# Redesigning a minibinder for a Mesorhizobium monooxygenase

The target is an FAD-dependent monooxygenase from Mesorhizobium.

Target sequence: MLPDTTEVLIIGAGPTGMALSIVLHRAGVDHVLIDKLAQGLQTSRAGVIHAQTLETLEPLGVTQRLSELALKLQNFAIRDRNRALLKLDFSKLPSKHPYLMMLPQNLTEQVFAERIAALGGVIHRMVEAKAVIQDADGARVTGGREWPRETDIGTLCRWCRRHEQPGAQVDRHRVRRRGL

Starting binder: EELEVETDEDWDRLAELIAEAFEASGLPPSPENVEAHVEAIRSLAGGPVYPRLEDGNLSLEIVHDDDQ

All structures and outcomes here are computed predictions, and none has been tested experimentally.

## Candidate 1: A36I/E39D

Making A36I/E39D in the binder's second helix left predicted affinity about the same. A36 had rested against target L107, and isoleucine reached P104 as well. Position 39 only grazed target S44 with either acid. The starting design remained the parent, the design on which each new candidate was built.

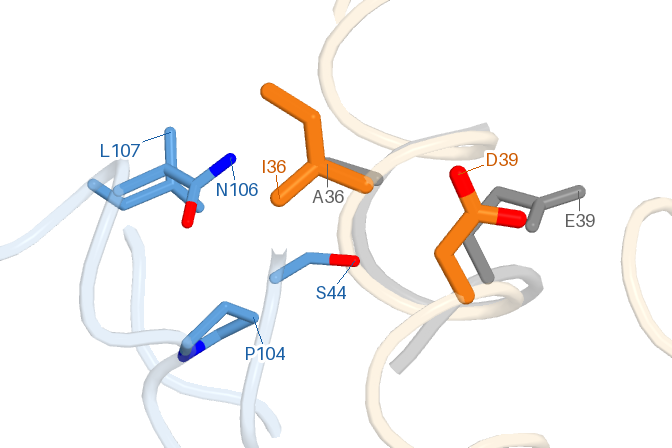
A36I/E39D near target S44, P104 and L107, with old side chains gray, new ones orange and target residues blue. The close-ups each come from a single predicted structure, whose polar contacts are dashed; the description keeps to bonds found in a majority of the models.

## Candidate 2: S43G/D65L

S43G/D65L also had little effect on predicted affinity. The binder's S43, in the second helix, had only brushed target S44, R45 and A46, so glycine gave up little. Leucine at loop position 65 made just a glancing approach to target D80 and R81. Neither change was kept.

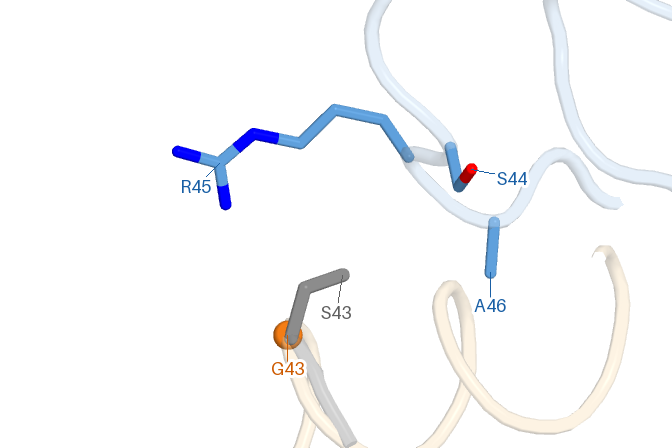
S43G beside target S44, R45 and A46.

## Candidate 3: S30R/Y50F/H64L

With S30R/Y50F/H64L, predicted affinity held steady, and so did the parent. Binder loop position 30 stayed clear of the target, while position 50 in the first strand skimmed target R79 with either ring. L64 preserved the histidine's backbone hydrogen bonding with R79 and added a nonpolar contact with target I78, without an evident net gain.

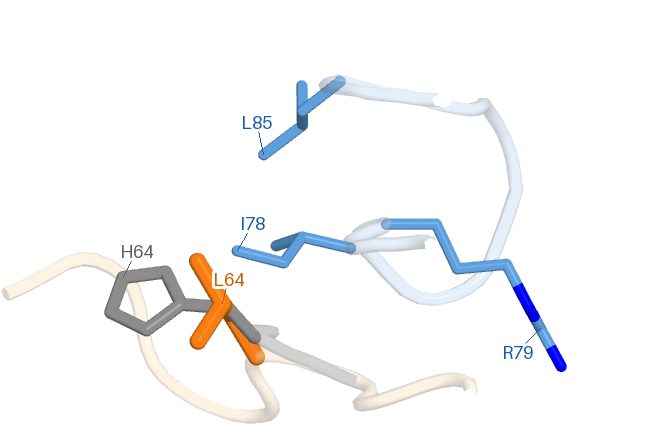
H64L with target I78, R79 and L85.

## Candidate 4: I41P/Y50H

Predicted affinity decreased sharply with I41P/Y50H, and the pair was discarded. The binder adopted a different pose, losing the faint contacts of I41 with target L71 and Y50 with target R79. Those seem too minor to explain the result. Proline lacks the backbone NH that a helix relies on, so it may have distorted the second helix, though Y50H could have contributed.

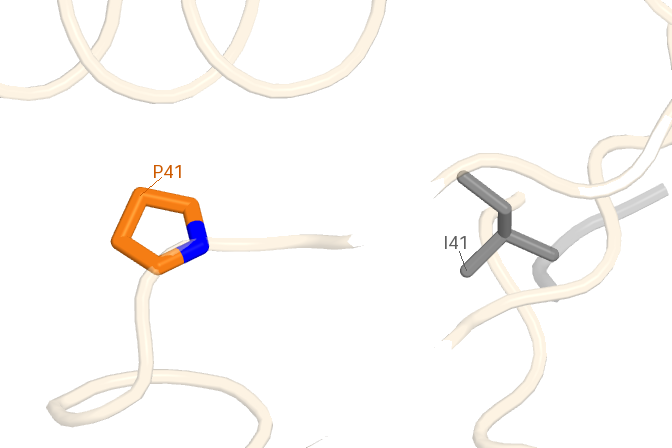
I41P, with the old binder laid onto the new pose and no target residue close enough to draw.

## Candidate 5: A36V/S59Q

A36V/S59Q decreased predicted affinity and was dropped. Binder V36 touched target P104 and L107, just as the tolerated isoleucine had. Suspicion therefore falls on the second strand, where S59 had hydrogen-bonded to target N75. The longer glutamine still lay against N75 but no longer made that bond.

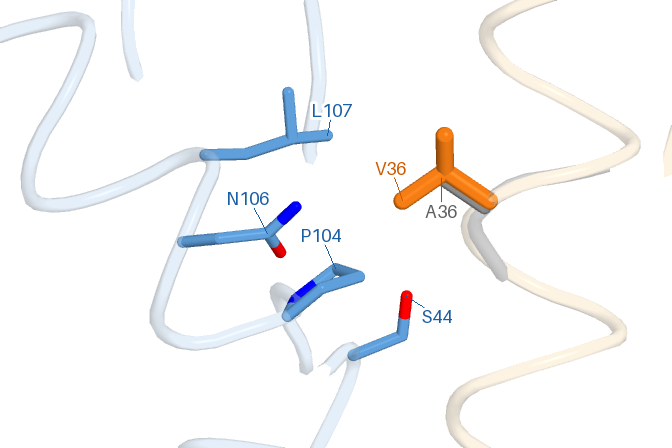
A36V near target P104 and L107.

## Candidate 6: E4R/N33V

Predicted affinity increased with E4R/N33V, which became the new parent. In the binder's second helix, N33 had hovered at the edge of target L69 and L107, whereas valine settled against L69. Nearby, binder A36 gained contact with target P104, and A40 with S44. A nonpolar side chain plausibly suits this leucine-rich surface better than an amide. Loop position 4 had no lasting target contact before or after, but an indirect effect of its charge reversal cannot be excluded.

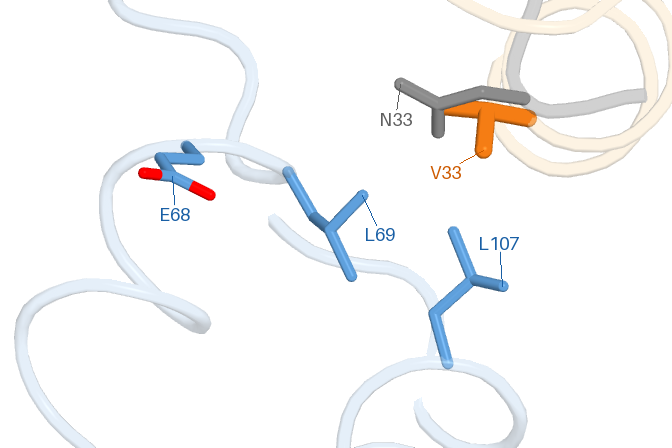
N33V among target E68, L69 and L107.

## Candidate 7: A36Q/H37F/L58K

A36Q/H37F/L58K brought a large decrease in predicted affinity and was rejected. No reliable binding pose emerged, so only the old contacts offer clues. Binder A36 had met target P104 and L107. H37 had hydrogen-bonded to the backbone of target L69 while nestling among A70, L71, L103 and P104, a bond that phenylalanine's ring cannot make. In the second strand, lysine put a charge where L58 had covered target L71 and L73. Either of those losses could have been costly.

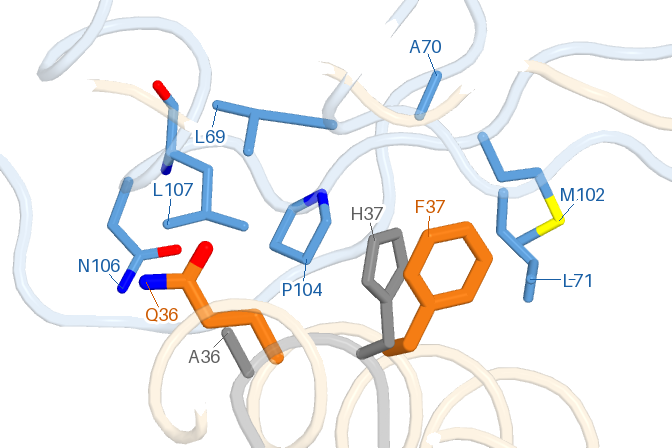
H37F and A36Q laid onto the parent's pose, near target L69, L71, P104 and L107.

## Candidate 8: E39L/N57Y/H64Y

E39L/N57Y/H64Y produced no clear shift in predicted affinity and was not retained. Binder Y57, in the second strand, extended the asparagine's contact with target Q74 to K72 and Y99. Y64 lay against target I78 and L85, but L39 gave up the hydrogen bond that the parent's E39 made to target S44. Gains and losses may have cancelled, or these positions may matter little.

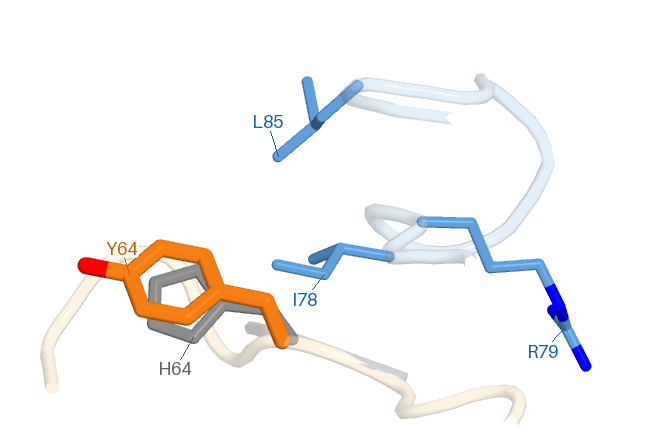
H64Y alongside target I78, R79 and L85.

## Candidate 9: F22W/H37Q/D65E

For F22W/H37Q/D65E, predicted affinity decreased steeply, leaving the parent in place. In the binder's first helix, F22 had spanned target L69, A70 and L71; the bulkier tryptophan lost L71 and met E68 instead. Q37 kept the hydrogen bond to the target's L69 backbone but lost A70, L103 and P104. Position 65 shed only a faint touch on target R81.

Binder L27, A36 and A40 lost contacts too, suggesting that the helices fitted less snugly. That hydrogen bond alone did not secure the fit.

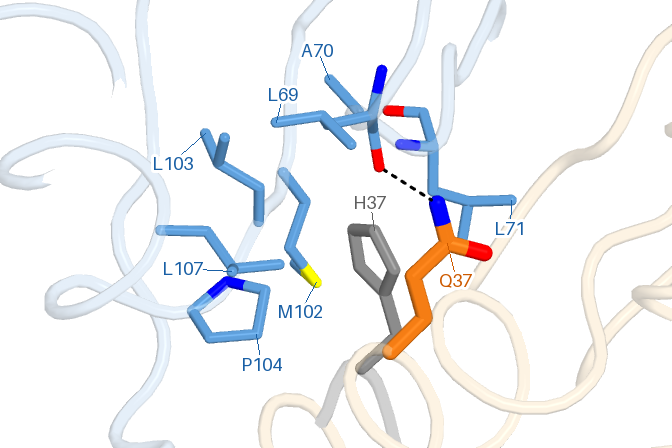
H37Q near target L69, A70, L71, L103 and P104.

## Candidate 10: A36Q/E61A

Predicted affinity was essentially unchanged by A36Q/E61A, and the parent stayed. Binder Q36 traded contact with target P104 for a hydrogen bond to N106, still touching L107. This tolerance points toward H37F or L58K as the trouble in candidate 7. In the second strand, E61A removed a salt bridge to target R79, although binder E2 formed one in its place and may have masked the loss.

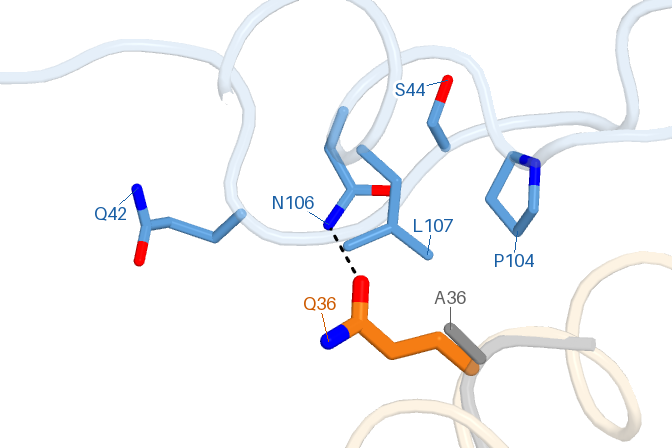
A36Q near target P104, N106 and L107.

## Candidate 11: I18W/S59N/E61I

I18W/S59N/E61I greatly decreased predicted affinity and was set aside. The complex had no dependable pose. Binder I18, in the first helix, had sat against target L71, where tryptophan may be too large. The serine that hydrogen-bonded to target N75 and the glutamate that paired with R79 were also replaced, so the blame cannot be assigned to one change.

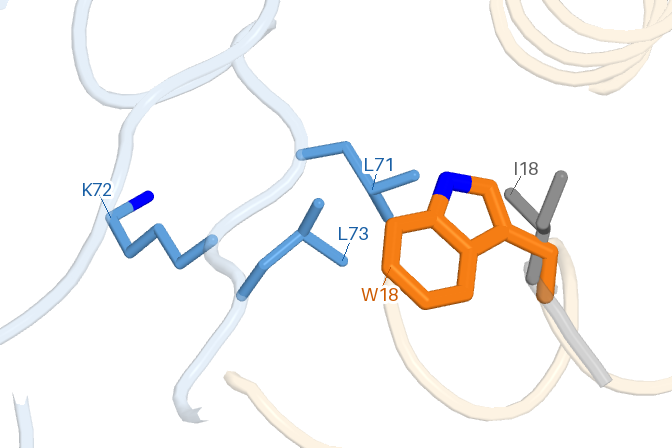
I18W laid onto the parent's pose, beside target L71, K72 and L73.

## Candidate 12: S25R/L58M/H64L

S25R/L58M/H64L increased predicted affinity, and all three changes were carried forward. In the binder's first helix, S25 had made no stable target contact. Arginine reached out to hydrogen-bond with the backbone of target S67 and A70, and lay along K72 despite their like charges.

M58 preserved the leucine's contacts with target L71 and L73 and its backbone pairing with Q74. L64 again met target I78, while binder I41 and L60 both gained contact with M102. Because H64L had shown no benefit in candidate 3, the new arginine bonds or the methionine's flexible fit are likelier explanations, though neither was tested alone.

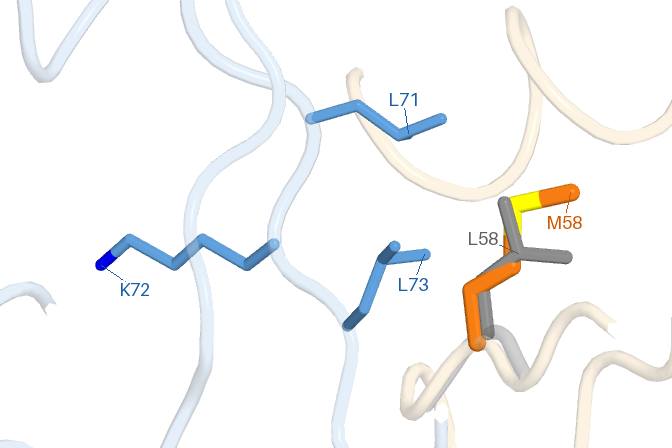
L58M beside target L71, K72 and L73.

## Candidate 13: I18L/F22M/A40I

A large decrease in predicted affinity followed I18L/F22M/A40I, which was abandoned. Binder L18 still touched target L71, but M22 lost the phenylalanine's whole hold on L69, A70 and L71. In the second helix, A40 had fitted against target S44, A46 and P104; isoleucine kept A46 but otherwise shifted to M102 and L103. Binder V33 also left target L69 for L107. Removing a ring in one helix and adding bulk in the other probably disturbed how both were seated.

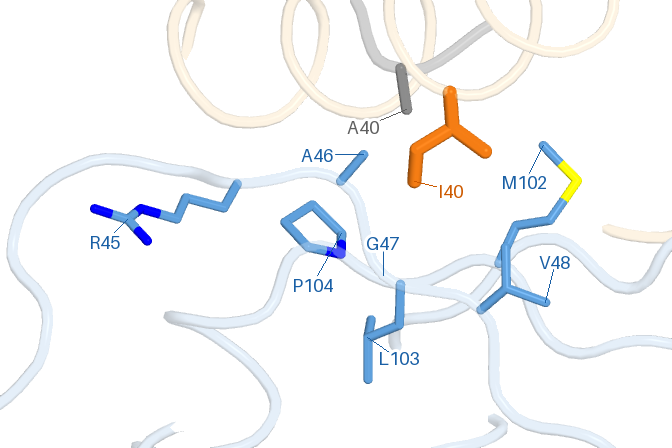
A40I near target A46, M102, L103 and P104.

## Candidate 14: R25Y/M58P/L60D

Under R25Y/M58P/L60D, predicted affinity decreased heavily, and the parent was retained. No trustworthy pose was found. Binder M58 and L60 had paired their backbones with target Q74, N75 and A77, their side chains covering L71, L73, F76 and M102. Proline cannot donate a backbone hydrogen bond, and aspartate brings charge to that greasy surface, so the strand pairing likely failed. R25Y also removed the arginine that bonded to target S67 and A70.

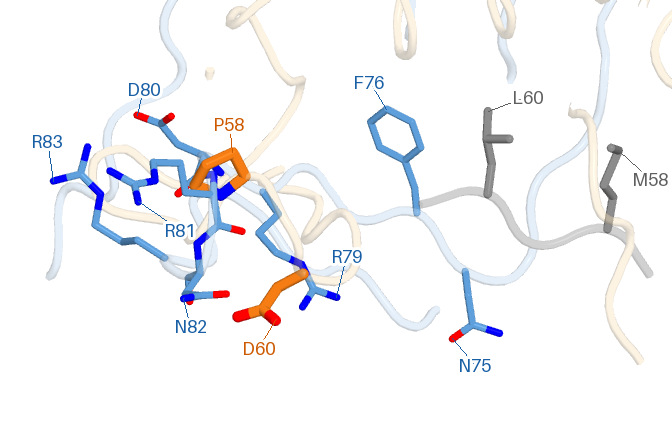
L60D and M58P laid onto the parent's pose, with target N75, F76 and R79 among the residues drawn.

## Candidate 15: R25W/E61W/V63Y

R25W/E61W/V63Y left predicted affinity roughly level and was not adopted. Binder W25 exchanged the arginine's hydrogen bonds for a seat against target L71 and K72. In the second strand, W61 kept contact with target A77 but lost the R79 salt bridge, while Y63 leaned on R79 more than valine had. Binder E39 and N57 gained hydrogen bonds to target S44 and Q74. The new contacts may have offset the lost ones.

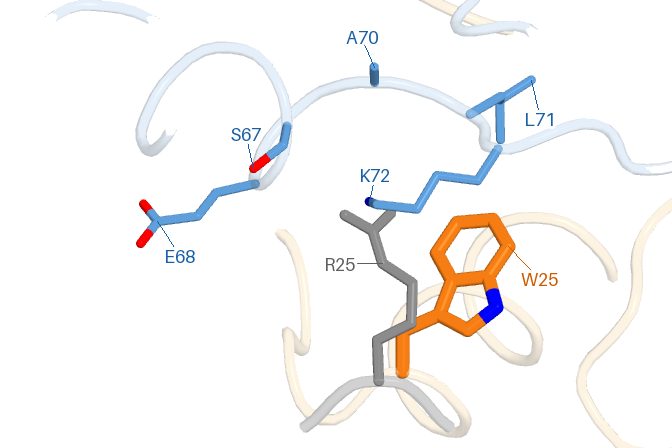
R25W near target S67, A70, L71 and K72.

## The resulting design

Candidate 12 was the best overall. It carried E4R/S25R/N33V/L58M/H64L, had a confidently modelled interface, and showed a large increase in predicted affinity over the start.

Final binder: EELRVETDEDWDRLAELIAEAFEARGLPPSPEVVEAHVEAIRSLAGGPVYPRLEDGNMSLEIVLDDDQ

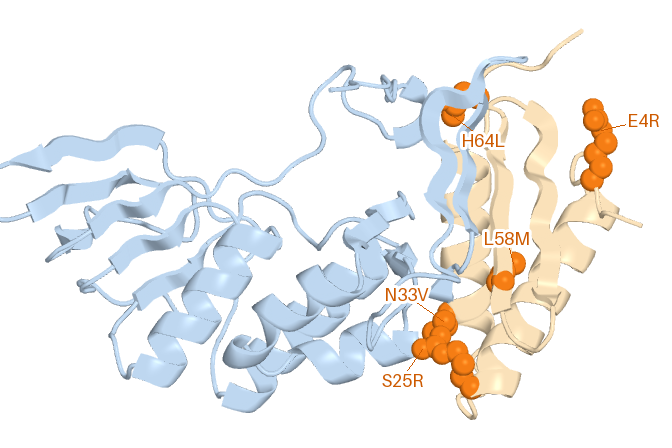
The final complex, with the target pale blue, the binder pale orange and side chains that differ from the start as orange spheres.

## What this target wants

The predictions favor a binder strand, residues 58 to 62 and continuing into loop residue 64, whose backbone pairs with the target from Q74 to R79. Nonpolar M58, L60 and I62 cover target L71, L73, F76 and M102, while a small serine at 59 hydrogen-bonds to N75.

They also favor close-fitting helices over target L69, A70, L71 and P104. The best binder used aliphatic I18 and V33, phenylalanine at 22, a small A40, and H37 for both its ring and its hydrogen bond. Position 25 accommodated arginine or tryptophan, each reaching target K72. Binder positions 36, 39, 61 and 64 accepted varied side chains, and the salt bridge from E61 appeared replaceable.

Though inferred from combined changes, the things to avoid are proline in the second helix or pairing strand, charge at 58 or 60, extra bulk at 18 or 40, and replacing F22, H37 or S59.